A minibinder for Haloarcula marismortui archaemetzincin

The starting design is a 70-residue minibinder that lays its strands against archaemetzincin from Haloarcula marismortui. All structures and binding outcomes here are computed predictions, not assay results.

Target: MHVDIVPVGEVSAQVKREASDGLRSVYDCEVSMHEPQSIPAGAYDGDRDQYRAEEFIDLARRVGSGGKNIAITPKDLFYRRRNYVFGLAYLGGSGSVISTYRLQTSSDGGFSNRSAGEIFSQRVRKEVVHEVGHTLGLEHCDNKRCVMNFSPTVRQVDVKEVSLCGSCQRNVL

Starting binder: DDDFFVSIPIPPEPGDDENDVGDAARRYLVVLEDKNGDAAAISVYRKGRLRRVRDREEYERFLREYRRQR

Co-folded model of the target and the binder:
Amino acid sequence: MHVDIVPVGEVSAQVKREASDGLRSVYDCEVSMHEPQSIPAGAYDGDRDQYRAEEFIDLARRVGSGGKNIAITPKDLFYRRRNYVFGLAYLGGSGSVISTYRLQTSSDGGFSNRSAGEIFSQRVRKEVVHEVGHTLGLEHCDNKRCVMNFSPTVRQVDVKEVSLCGSCQRNVL
Amino acid sequence: DDDFFVSIPIPPEPGDDENDVGDAARRYLVVLEDKNGDAAAISVYRKGRLRRVRDREEYERFLREYRRQR
């Protein structure tokens, strides 16, 4: 299996590394890191100060190889009338996106505690693994430790593991 | 085209105490949305558990809630 990571906007080396390492570790897949892409034209909604998630998915599918493609962006995303999303993925499809905007331990970015940086890195890794899991056909898992557990807030993201539970592993491996 | 999972916050169950703290009392509809924006499947997230809605009357009630917020 091959996953194409498509950075959109200014994506840090830390985020790129966590995404790539997380996918390789969990799915034992090959990963391509693409050149950073500009924010898709028409994605911005000025009333929300947010970006349409589907535009990033479409961009990732165009830039990637047509297999499994994931956009990663620091921009705050929404889908339809939702306030925000951490990510979005086609179930059993080829496109996905995650946003790091709401995964930060604080919105000010001024607190440089190693523990805070580790929490952020783990959140990025978990969300990337989760959304790619959906593209492989994994639905949400009832196991609270499984990365595929539904996690509506960062608090729920923090309590689960990066890894798939045994049941989810059997479904994709 | 492929379907998406989307989630919508919904009010607590009747009788759930609002003093049950924060996110623990909050519920979500988790909807598998098709390419037309219609619901292919509906689940309810409550108190850390996700349950597929299979009862016809319950499904129709949540479908109306989903459409109101869509």

On the binder's first strand, F4 rests on target L88 and Y90, and F5 on target L91, H134, E139 and H140. Binder Y28, V30 and Y45 cover the patch formed by target F150 and P152, while binder S7, E33 and R70 make polar contacts with the target's run of arginines, R80 to R82.

1. The first variant combines D to I at position 2, E to V at position 33 and R to Q at position 70. D2 grazes target Y90, E33 bonds to target Y79 and R80, and R70 has a backbone hydrogen bond with target R81. Put simply, the binder is predicted to stick less tightly, so the start remains the incumbent, the best design so far. I2 settles on target Y90 and Q70 keeps the backbone bond, but V33 loses a hydrogen bond and a salt bridge. That loss is a plausible cause, though not isolated.

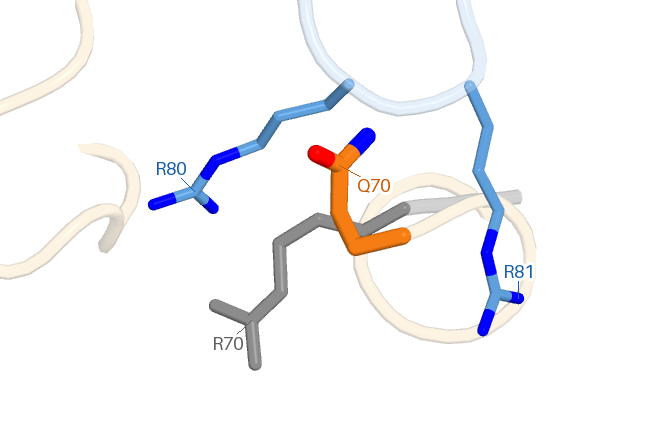
R to Q at position 70, old side chain gray and new orange, with target R80 and R81 in blue. Only one of the repeated predictions is pictured each time, with dashes for its possible hydrogen bonds; the description keeps to bonds found in a majority of the models.

2. Y to L at position 28 replaces a second-strand ring lying on target F150 and P152. Affinity is estimated to be close to the incumbent's, and the tyrosine stays. Leucine reaches both partners, suggesting that an aliphatic side chain can serve here.

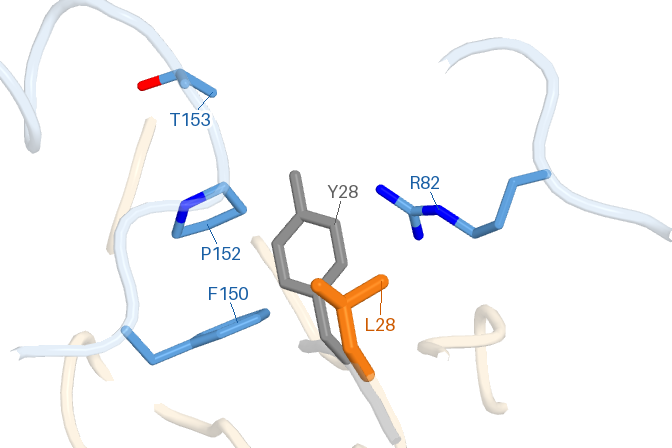
Y to L at position 28, with target F150 and P152.

3. D to E at position 2 lengthens the loop acid that grazes target Y90. The predicted effect is slightly favorable, and this becomes the incumbent. Glutamate also only brushes Y90, so the contacts don't explain the gain.

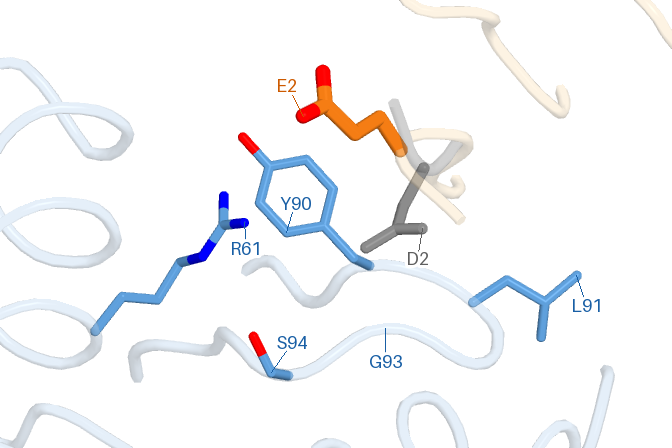
D to E at position 2, with target R61 and Y90.

4. Y to I at position 28 again replaces the ring on target F150 and P152. The modelled binder sticks about as before, and the incumbent stands. Isoleucine keeps both contacts, again suggesting that nonpolar packing suffices. Elsewhere, binder E2 gains a salt bridge to target R61 while binder R52 loses one to target E139.

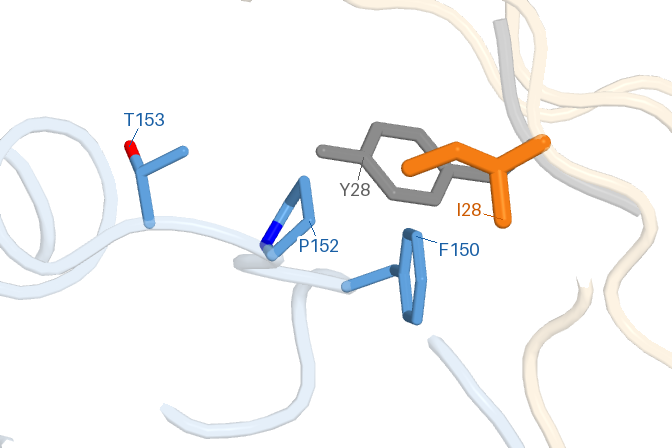
Y to I at position 28, with target F150, P152 and T153.

5. Q to R at position 69 alters a helix residue that skims target R81 and R82. Estimated affinity is near the incumbent's, so glutamine stays. The arginine only brushes target R81, perhaps too lightly for its charge to matter.

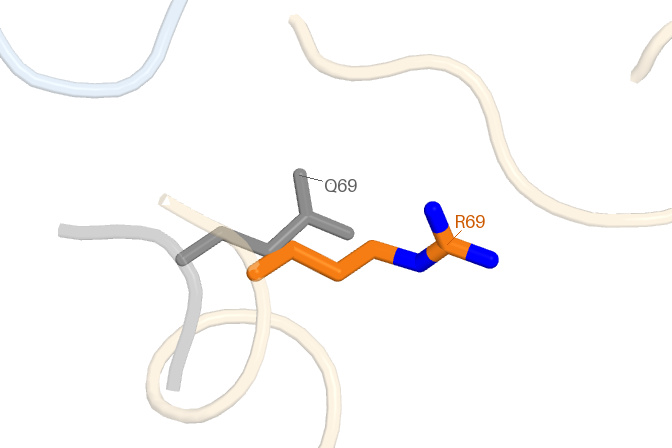
Q to R at position 69, with no target residue near enough to draw.

6. S to E at position 7 changes a first-strand residue that touches target F150 and has a backbone hydrogen bond with target R82. The prediction is unfavorable, and serine stays. Glutamate forms a salt bridge with R82, but the backbone bond goes, and binder V6 and I8 lose their packing on that arginine. The charge pair apparently cannot repay the disturbed fit.

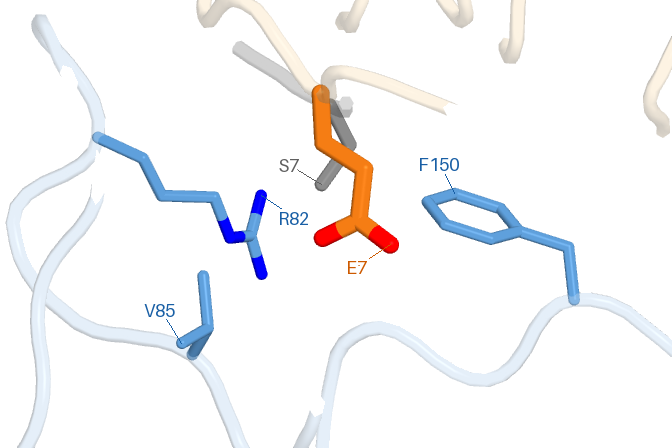
S to E at position 7, with target R82, V85 and F150.

7. R to L at position 26 replaces a loop residue with no persistent target contact. The binder is expected to stick slightly more tightly, making this the incumbent. Leucine lies against target T153, and binder D23 gains a hydrogen bond to target Q156. Both may help by extending the interface.

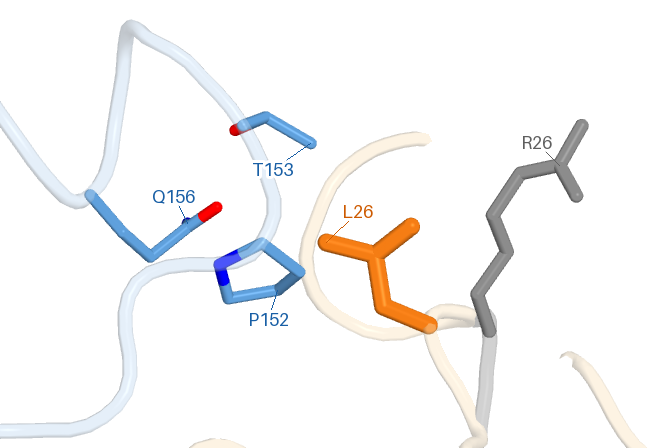
R to L at position 26, with target P152, T153 and Q156.

8. L to I at position 32 reshapes a second-strand side chain resting on target L91. Affinity is estimated to be lower than the incumbent's, so leucine stays. Isoleucine still meets L91, while binder D23 loses its bond to target Q156. Branching nearer the backbone may fit less well, but the contacts leave the cause unclear.

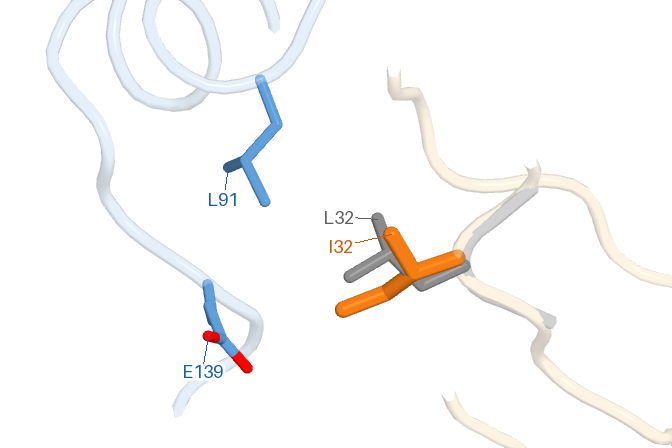
L to I at position 32, with target L91 and E139.

9. Y to H at position 45 swaps the third-strand ring covering target F150 and P152. The computed effect is strongly unfavorable, and the incumbent holds. Histidine touches both residues too, so I suspect its more polar ring is a poor match for this hydrophobic patch.

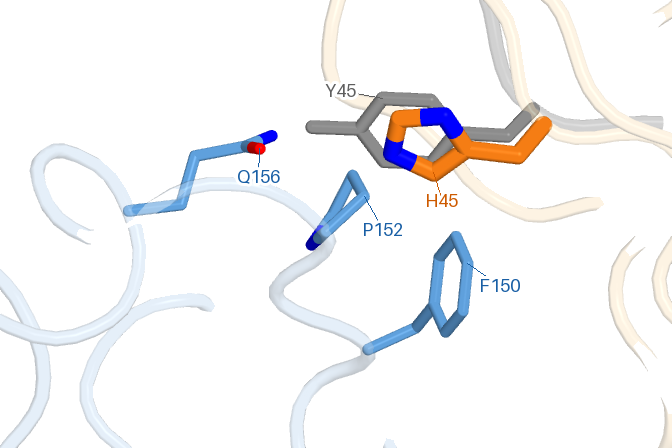
Y to H at position 45, with target F150, P152 and Q156.

10. This variant combines G to D at position 48, L to N at position 50 and R to W at position 70. Loop residue G48 grazes target K144, fourth-strand L50 leans on target H140, and R70 sits near target R80 with its backbone bond to target R81. The binder is predicted to stick far less tightly, and none is kept. It cannot be placed reliably on the target, so there are no new contacts to read. Lost leucine packing or glycine flexibility could contribute, but the replacements cannot be separated.

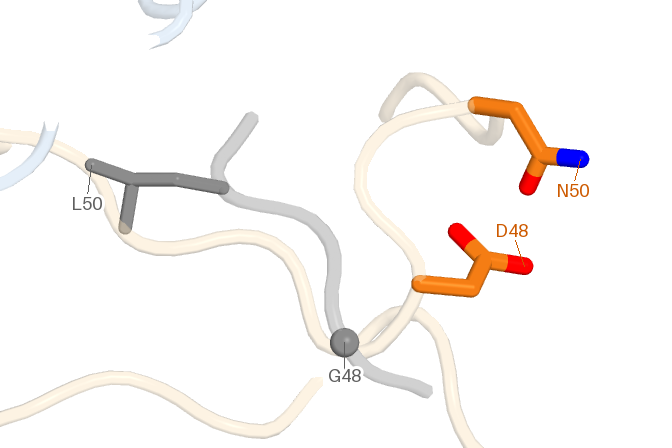
L to N at position 50 and G to D at position 48, with the old binder overlaid on the new pose and no target residue near enough to draw.

11. This variant combines D to Y at position 3, F to V at position 4 and K to R at position 35. D3 pairs backbone to backbone with target L91, F4 now touches target Y79, L88 and Y90, and loop residue K35 has no regular partner. Estimated affinity is higher than the incumbent's, and all three carry forward. Y3 and V4 preserve the old contacts, while R35 adds a backbone hydrogen bond with target R80. That bond or valine's preference for strands may help, but no single replacement can take the credit.

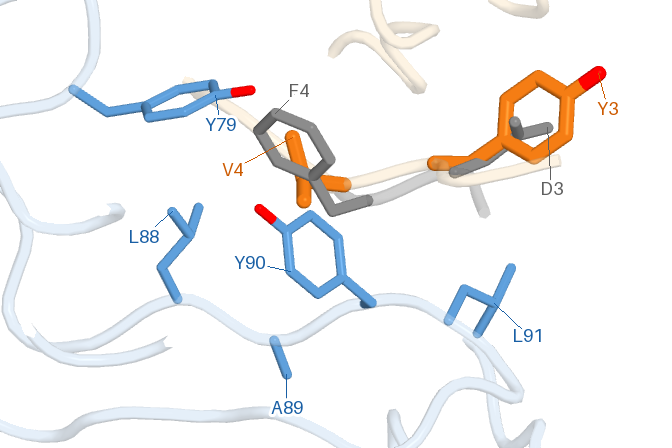
F to V at position 4 and D to Y at position 3, with target Y79, L88, Y90 and L91.

12. Q to W at position 69 enlarges the helix residue skimming target R81 and R82. The modelled effect is slightly unfavorable, so glutamine remains. Tryptophan lies against both arginines and adds a backbone hydrogen bond with R81, extra contacts that don't explain the dip.

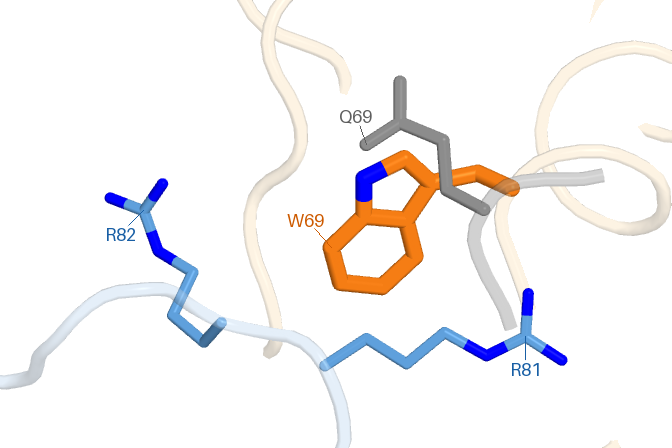
Q to W at position 69, with target R81 and R82.

13. This variant combines Y to S at position 28, V to W at position 30 and Q to Y at position 69. Y28 rests on target P152, V30 on target F150, and Q69 skims target R81 and R82. The binder is expected to stick much less tightly, and the incumbent stands. No dependable binding geometry emerges. Serine may strip packing from the hydrophobic patch while tryptophan crowds it, though neither is tested alone.

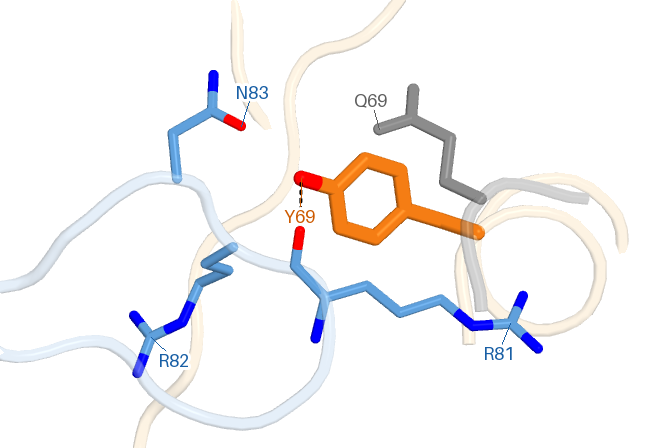
Q to Y at position 69, with target R81, R82 and N83.

14. P to V at position 9 changes a first-strand residue without a lasting target contact. Affinity is estimated to be about the incumbent's, and proline stays. Valine finds no partner either, which probably explains the indifference.

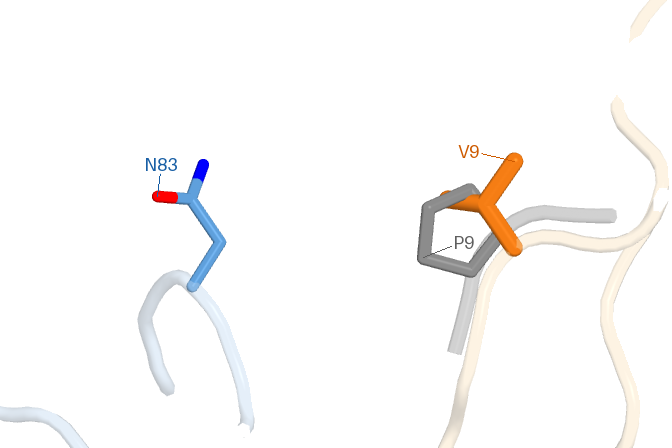
P to V at position 9, with target N83.

15. Y to V at position 45 replaces the ring over target F150 and P152. The prediction is slightly unfavorable, and tyrosine remains. Valine keeps F150 but loses P152. Since histidine keeps both and fares much worse, nonpolar character may matter more here than reach.

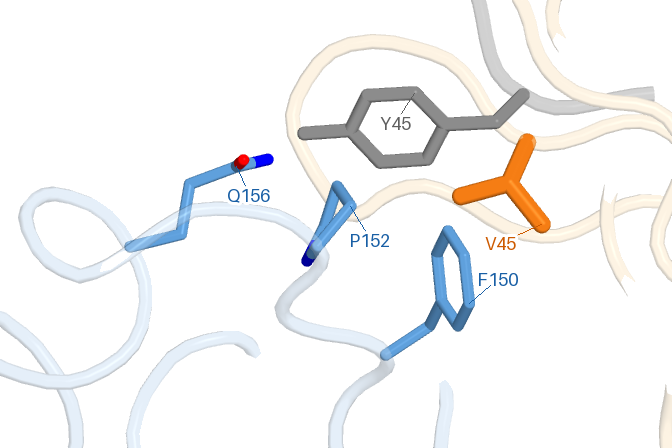
Y to V at position 45, with target F150, P152 and Q156.

16. N to R at position 36 alters a loop residue that brushes target R80. The binder is predicted to stick slightly more tightly, and this becomes the incumbent. Arginine likewise only grazes R80, while binder D1 takes over from E2 against target R61 and Y90. Neither observation clearly accounts for the gain.

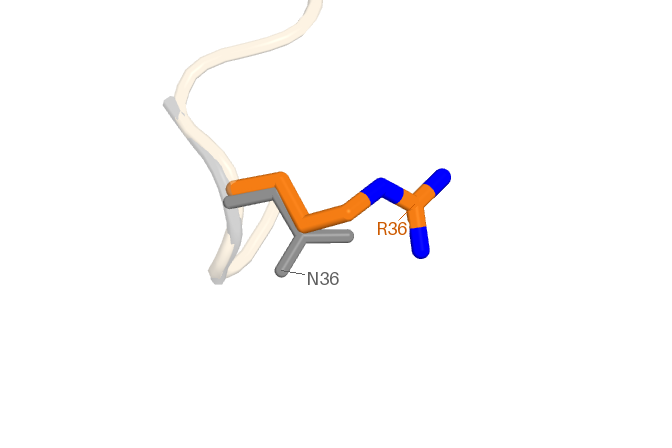
N to R at position 36, with no target residue near enough to draw.

Variant 16 is the best overall, with predicted binding far better than the start's. It carries E2, Y3, V4, L26, R35 and R36, and its interface is modelled with confidence.

Final binder: DEYVFVSIPIPPEPGDDENDVGDAALRYLVVLEDRRGDAAAISVYRKGRLRRVRDREEYERFLREYRRQR

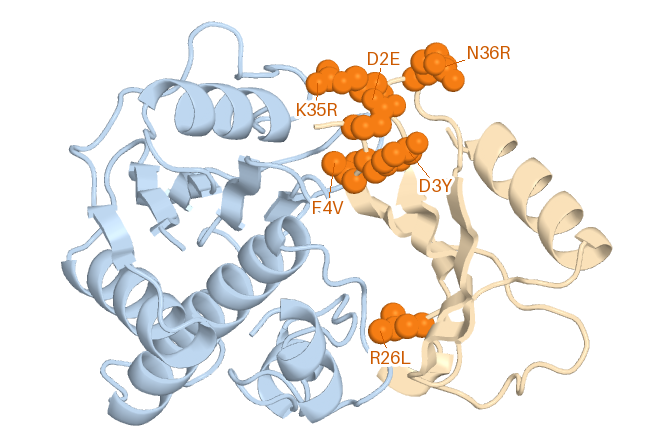
The final complex, target pale blue and binder pale orange, with side chains that differ from the start as orange spheres.

The predictions favor a largely nonpolar strand face: binder V4 on target Y79, L88 and Y90, binder F5 and L32 around target L91, and binder L50 on target H140. Position 32 prefers leucine to isoleucine. Over target F150 and P152, they favor tyrosine at binder position 45 alongside V30, while position 28 accepts tyrosine, leucine or isoleucine. Leucine at position 26 adds a little.

Along the target's arginines, the favored design has backbone hydrogen bonds from binder positions 7, 35 and 70 and salt bridges from binder E33. Support for the side chains at positions 4, 30, 33 and 50 comes only from contacts and combined replacements, and F5 is never varied. The predictions argue against histidine at 45, glutamate at 7 and, mildly, valine at 45 or tryptophan at 69. They also suggest caution with any added contact that displaces existing packing or a backbone bond.